A nanobody against the BTB domain of human KCTD7

The target is the BTB domain of human BTB/POZ domain-containing protein KCTD7: EVVPLNIGGAHFTTRLSTLRCYEDTMLAAMFSGRHYIPTDSEGRYFIDRDGTHFGDVLNFLRSGDLPPRERVRAVYKEAQYYAIGPLLEQLENMQPLKG

The starting binder is a nanobody, numbered sequentially along its chain: EVQLLESGGGEVQPGGSLRLSCAASGFTFSKSFMSWYRQAPGKQREWVSTITYLGTTYYAESVKGRFTISRDNAKNTLYLQMSSLRAEDTAVYYCAKLGLSRGPGGGYTPLLEYWGQGTLVTVKP

Backbone model:
């Protein structure tokens, strides 16, 4: 099933299975059928977050791809919000977050 | 209507402990992701910890090993056990959840997150 998204004005299209591939995440919960997600005027599911780095989040969910170093902190903020544990763990092992 | 009421803040010496509570109502607590955030004077609000509805926990690097998030679904209460407190932990601590709302024209409208009023934690220098 294809899902059209609007993340703070940034538009994305992905499969429902991508959004739900890790079951204990905010994205999986939001698209589980237990919650109504409002839509924008063109029918896209709306999440009121900065969407600038959501493409990086989706690429991780699609194929495990990680962002380049300069975007790690920004993607980490979004991984925190969506509670994407596998992404948090990977980013914590990358500069600049690795201590 | 979603309500989040934090409590348990106060003054504490460095190395001390506090337990924060957040009483929740107006939504299905047991099926919600819950988080703690904090905001020090003059700084942006920062993420502290999240607990999923399945009980998995995540922590900011600055608090790992010192703070423990937990939930009691029977009491609709979120907790943050803080130990080994430091001066840099001084902040207003907020309980948070992602909200659902009806859109325009009798549908649902988007909400970003629901926040409590906060509880002040002061760690003396």
């Amino acid at each position: 099933e294809v899902v059209p998204l609007n993340i703070g004005g940034a538009h994305f299209t992905t499969r429902l299975s991508t959004l739900r591939c890790y079951e204990d995440t905010m994205l999986a919960a939001m698209f589980s059928g237990r919650h109504y997600i409002p839509t924008d005027s063109e029918g896209r599911y709306f999440i009121d977050r900065d969407g600038t780095h959501f493409g990086d989040v989706l690429n991780f969910l699609r194929s495990g791809d990680l962002p380049p170093r300069e975007r790690v902190r920004a993607v980490y903020k979004e991984a925190q919000y969506y509670a994407i544990g596998p992404l948090l763990e990977q980013l914590e092992n990358m500069q600049p977050l690795k201590g | 209507e979603v309500q989040l009421l934090e409590s348990g803040g106060g003054e504490v010496q460095p190395g001390g402990s506090l337990r924060l509570s957040c009483a929740a109502s107006g939504f299905t607590f047991s099926k919600s992701f819950m988080s703690w955030y904090r905001q020090a004077p003059g700084k942006q609000r920062e993420w502290v910890s999240t607990i999923t509805y399945l009980g998995t926990t995540y922590y900011a690097e600055s608090v790992k090993g010192r703070f423990t998030i937990s939930r009691d679904n029977a009491k609709n209460t979120l907790y943050l056990q803080m130990s080994s407190l430091r001066a840099e932990d001084t902040a207003v601590y907020y309980c948070a959840k992602l909200g659902l709302s009806r859109g325009p024209g009798g549908g649902y409208t988007p909400l970003l997150e629901y926040w409590g009023q906060g509880t002040l934690v002061t760690v003396k220098p």

All structures and binding effects described here are computed, not measured.

Modelling of L100->Q, in the binder's CDR3 loop, places it level with the starting design. The mutation trades a hydrophobic side chain for a polar amide, but neither version settles into a reliable position on the target, so there are no contacts to compare. Leucine stays.

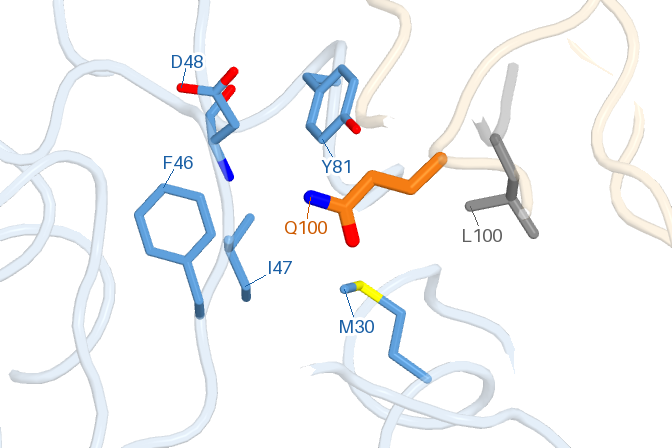
L100->Q near target M30, F46 and Y81, with the old binder overlaid on the new pose, the old side chain gray, the new one orange and target residues blue. Here and below, any dashes link polar atoms that lie close in one sampled model; only those that persist from model to model count as bonds in the text.

Against the starting design, P110->W likely ties on predicted binding. A large aromatic residue replaces a proline that restricts the CDR3 backbone, yet the binder still has no well-defined placement. The mutation is dropped.

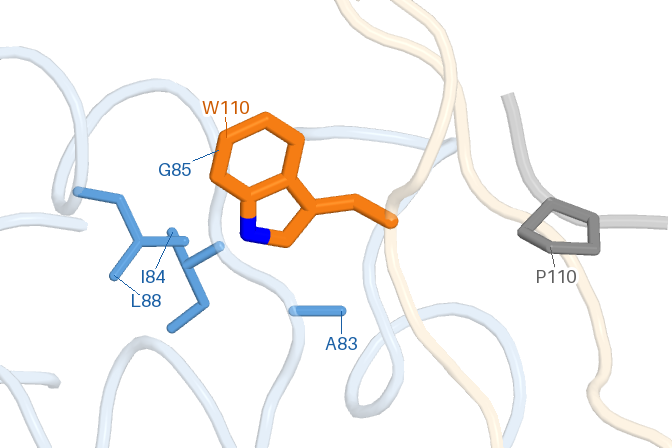
P110->W near target A83, I84, G85 and L88, with the old binder overlaid on the new pose.

What L98->W does to predicted binding is essentially nothing. The larger hydrophobic surface in CDR3 leaves the complex as uncertain as before, and the starting design stands.

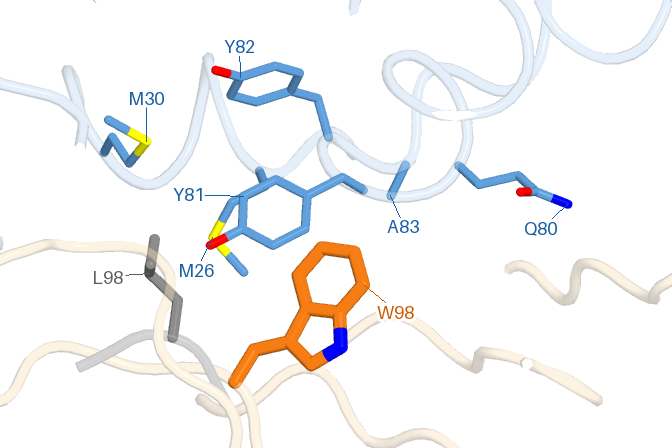
L98->W near target M26, M30, Q80 and Y81.

With Y58->Q, in CDR2, the modelled interaction remains just as poor. Exchanging the aromatic ring for a flexible amide yields no dependable binding geometry, so tyrosine is retained.

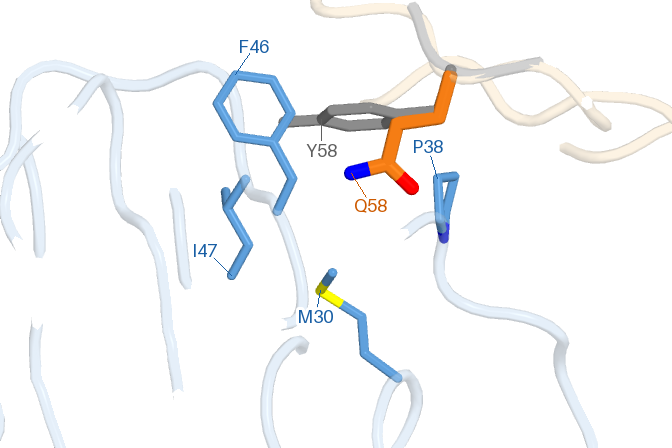
Y58->Q near target M30, P38, F46 and I47, with the old binder overlaid on the new pose.

Computation places T109->W level with the starting design. This candidate replaces a small polar CDR3 residue with a bulky ring and, like the other tryptophan candidates, leaves the binder's position unresolved. It is set aside.

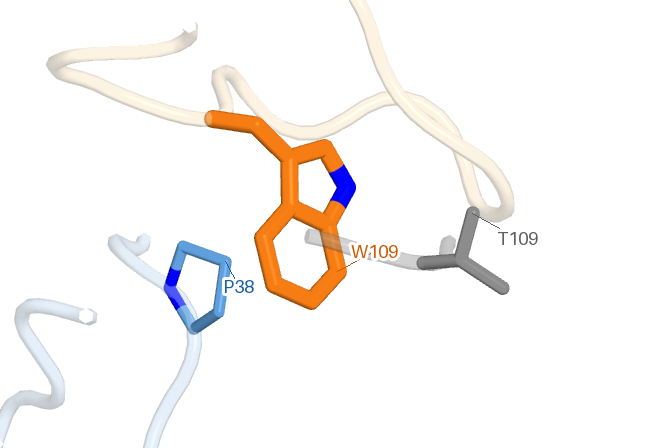
T109->W near target P38, with the old binder overlaid on the new pose.

Against the starting design, R102->Q likely wins on predicted binding, and by a wide margin. The binder now takes a defined position, in which Q102 of CDR3 rests against target H35 and forms a hydrogen bond with it. Glutamine keeps the capacity for hydrogen bonding while shedding arginine's charge and some of its length. Since the target has R34 next to H35, a plausible inference is that this loop accepts a neutral amide more readily than another positive charge. This candidate becomes the best design so far.

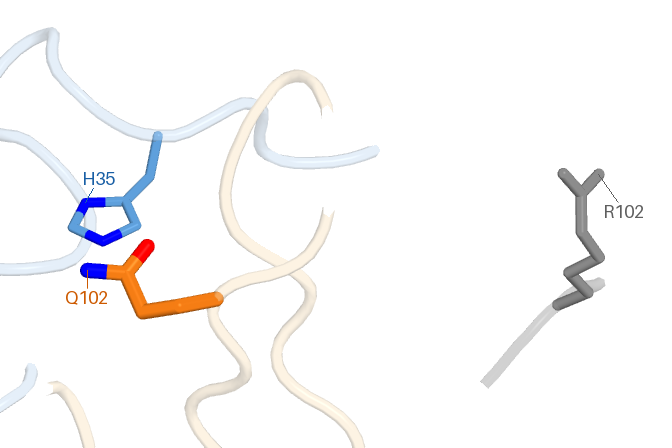
R102->Q beside target H35, with the old binder overlaid on the new pose.

What Y53->F does to predicted binding, relative to the best design so far, is reduce it. In CDR2, Y53 grazes target A29 and R34, whereas phenylalanine, lacking the hydroxyl, only brushes A29. Elsewhere, the backbones of binder G99 and L112 gain hydrogen bonds to target Y81, and L112 meets target D48, but these do not compensate. A polar group facing target R34 may be useful, although so faint a contact is thin evidence. Tyrosine stays.

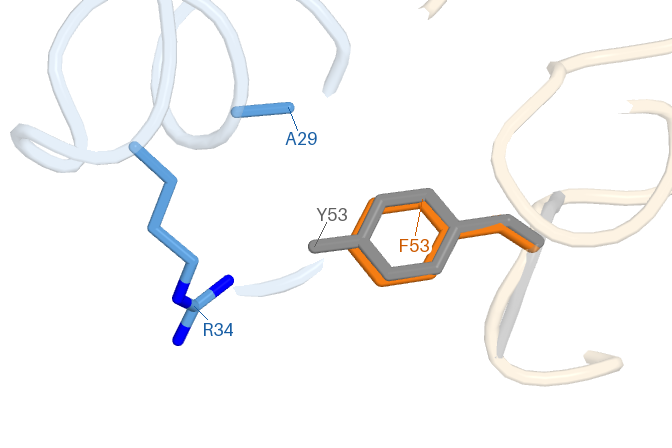
Y53->F beside target A29 and R34.

Due to G99->Y, the modelled interaction is undermined. G99 of CDR3 lies just within reach of target M26 and Y81, and with tyrosine in its place the binder loses its defined position. The loop may have no room for a side chain here, or may need a backbone shape that favors glycine. The mutation is rejected.

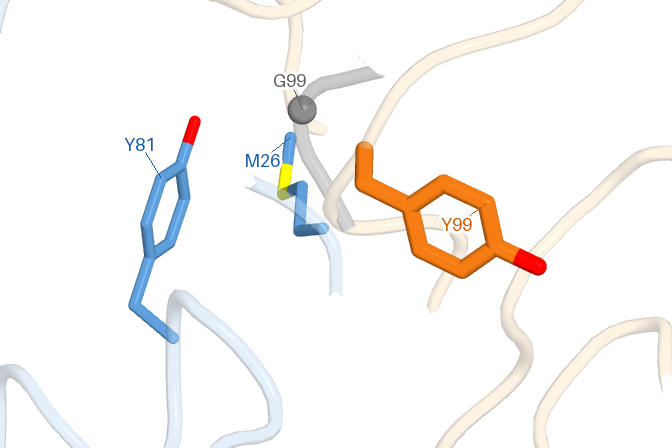
G99->Y near target M26 and Y81.

Modelling of G99->S places it far below the best design so far. Glycine's light contacts with target M26 and Y81 again give way to an unresolved complex. Serine is much smaller than tyrosine, so bulk alone is an unlikely explanation. Both results fit a need for glycine's backbone freedom, and glycine is kept.

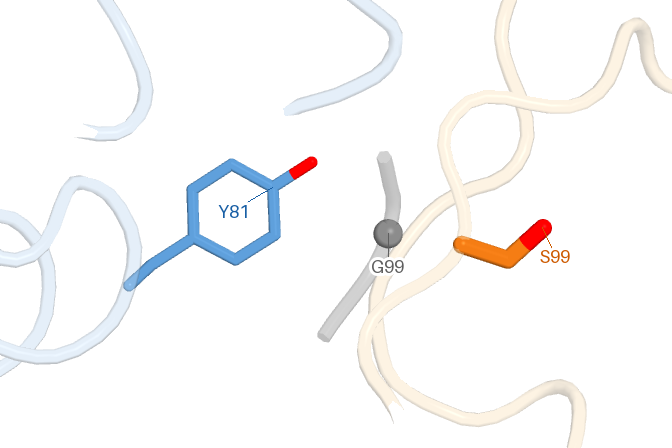
G99->S near target Y81.

Against the best design so far, L54->R likely ties on predicted binding. L54 of CDR2 lies against target D24. Arginine preserves that contact and extends to target E23, forming a salt bridge, while binder L100, P110 and L111 gain contacts with target A29, P38 and M30, respectively. The cost of desolvating and ordering a long charged side chain may cancel these gains. The mutation is not carried forward.

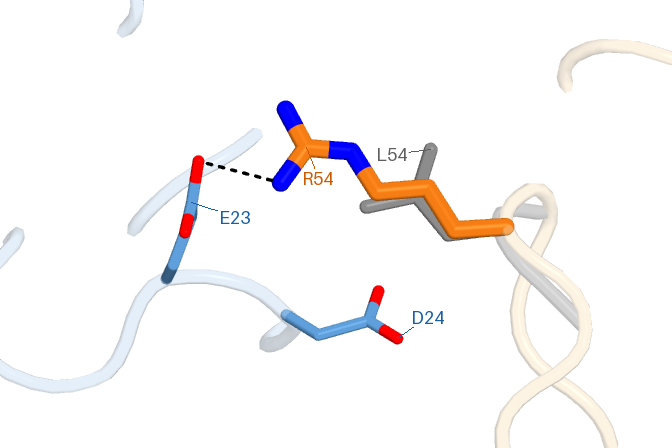
L54->R beside target E23 and D24.

What E113->D does to predicted binding is improve it greatly. E113 of CDR3 has no lasting contact with the target, whereas aspartate sits against target Y81 and forms a hydrogen bond with it. Binder F33 also gains contact with target A29, and binder L111 with target M30. The charge is unchanged, so the benefit probably comes from geometry: a side chain shorter by one methylene holds its carboxylate where the tyrosine can meet it. The mutation joins R102->Q in the best design so far.

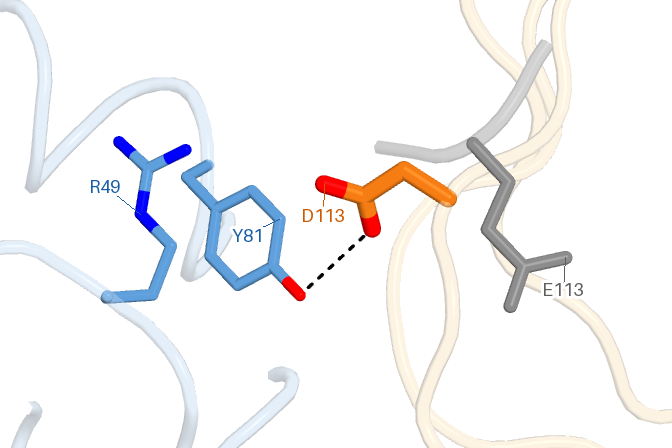
E113->D near target R49 and Y81.

Due to L54->N, the computed interaction is weakened. Asparagine keeps leucine's contact with target D24 and adds a hydrogen bond, but the surrounding interface shifts. Binder F33 gains target D24 and loses A29, binder W47 gains target Y76 and L88, and binder L100 and L111 both lose target M30. The new bond seems to come at the expense of more useful hydrophobic contacts. Leucine remains.

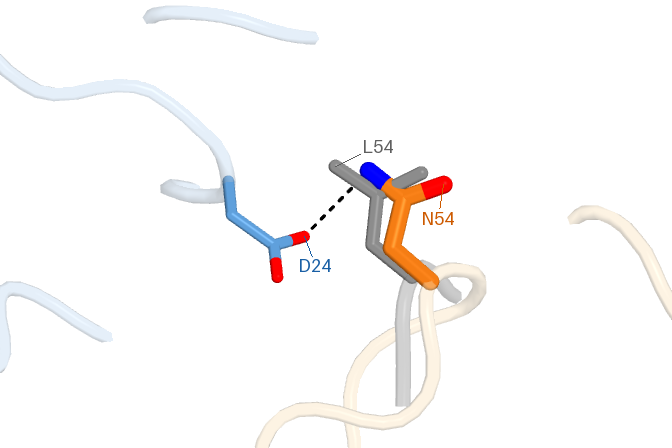
L54->N beside target D24.

Computation places L98->K far below the best design so far. L98 of CDR3 leans on target Y81. Lysine does too, and adds a hydrogen bond to the backbone of target Q80, while binder F33 and W47 gain contacts with target D24 and L88, respectively. However, binder D113 loses its hydrogen bond to target Y81, and binder K31 comes close to the like charge of target R34. These changes, perhaps with the cost of partly burying a charge, could explain the loss. The mutation is discarded.

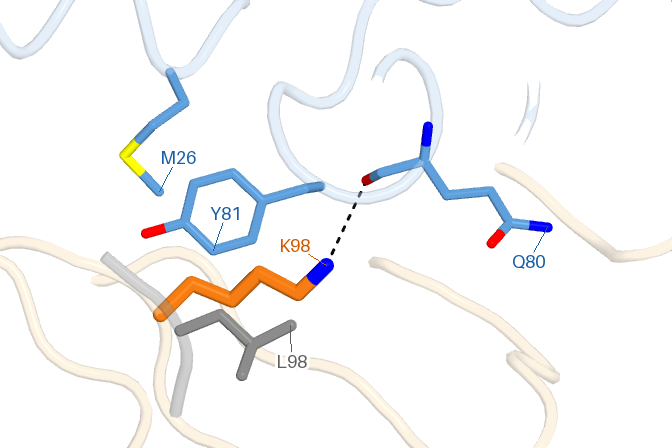
L98->K near target M26, Q80 and Y81.

Against the best design so far, L54->S likely loses on predicted binding. Serine exchanges leucine's packing against target D24 for a hydrogen bond. Binder F33 loses target A29, and binder K31 again approaches target R34. Both short polar residues lose here while arginine roughly ties, which suggests that a stretch of hydrocarbon matters more at this position than a hydrogen bond. Leucine is retained.

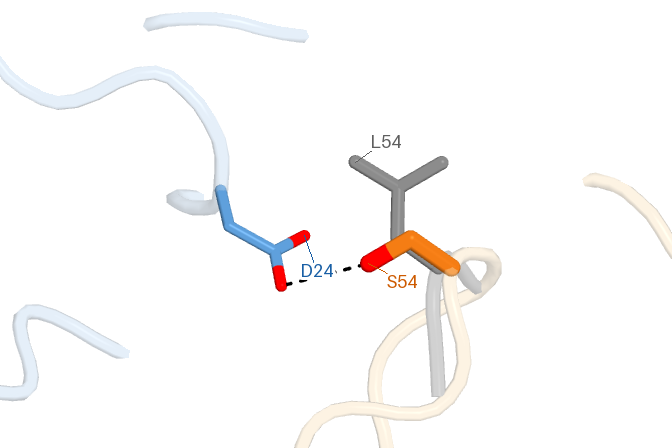
L54->S beside target D24.

What Y53->E does to predicted binding is improve it. In the design carrying D113, binder Y53 rests on target A29 and hydrogen-bonds to target R34. Glutamate instead forms a salt bridge with R34 and a hydrogen bond with target H35, and binder L111 gains contact with target P38. A carboxylate appears to complement this loop better than an aromatic ring, consistent with the loss seen for nonpolar phenylalanine. The mutation is carried forward.

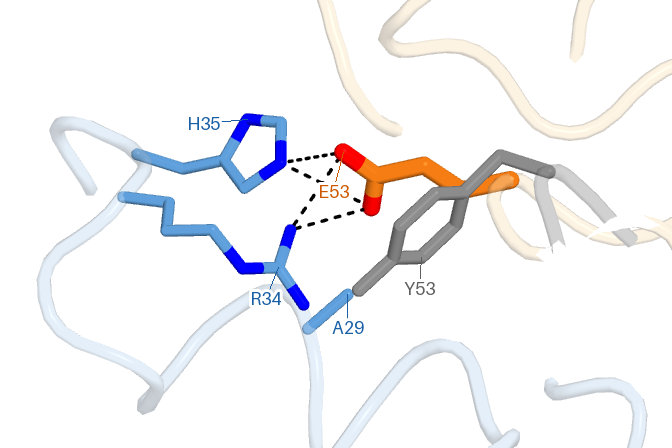
Y53->E beside target A29, R34 and H35.

Due to T50->A, the modelled interaction is severely undermined. T50 of CDR2 only skims target Q80 and A83, and alanine makes no persistent contact. Binder E61 loses its contact with target E92, while binder D113 gains a salt bridge with target R49. These contacts do not explain so large a loss, though threonine may help support neighboring binder side chains. It stays.

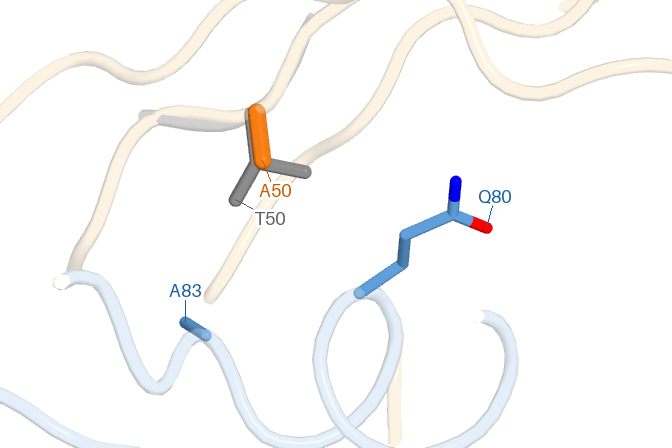
T50->A near target Q80 and A83.

The best design overall is Y53->E + R102->Q + E113->D, which has a confidently modelled interface and is predicted to bind far better than the start: EVQLLESGGGEVQPGGSLRLSCAASGFTFSKSFMSWYRQAPGKQREWVSTITELGTTYYAESVKGRFTISRDNAKNTLYLQMSSLRAEDTAVYYCAKLGLSQGPGGGYTPLLDYWGQGTLVTVKP

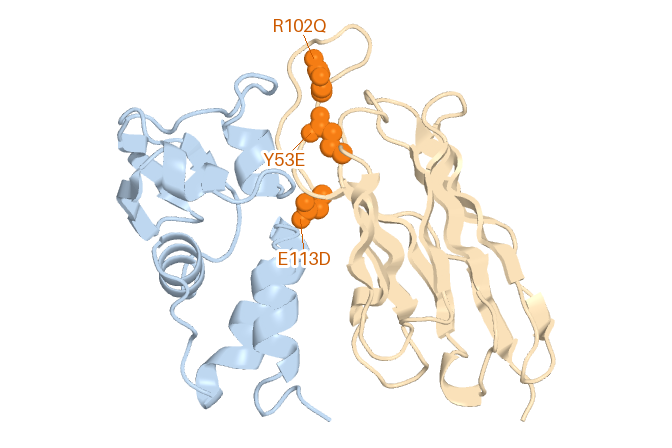
The whole final complex, with the target pale blue, the binder pale orange and the side chains of Y53->E + R102->Q + E113->D as orange spheres.

The predictions favor a binder that combines hydrophobic packing with well-placed polar groups. In the final model, binder F33 and L100 share target M26 and A29, binder L98 meets target Y81, and binder Y108 and L111 cover target Y36 to P38. Binder W47 lies against target Q80, and binder Y58 against target A83, G85 and L88. Binder T52 and T56 hydrogen-bond to target D24, and binder K64 pairs with target E92, although binder E61 brings a like charge near that same residue.

The clearest predicted preferences on the binder are for an acidic residue at 53 facing target R34 and H35, neutral glutamine over arginine at 102, and the shorter aspartate at 113 beside target Y81. The predictions also favor keeping threonine at 50, leucine at 98, glycine at 99 and a side chain with substantial hydrocarbon at 54. They argue against trimming 50 to alanine, removing the polar group at 53, placing a short polar residue at 54, introducing a positive charge at 98 or adding a side chain at 99. An extra hydrogen bond or salt bridge is not in itself expected to strengthen binding, especially when other contacts are lost in making it.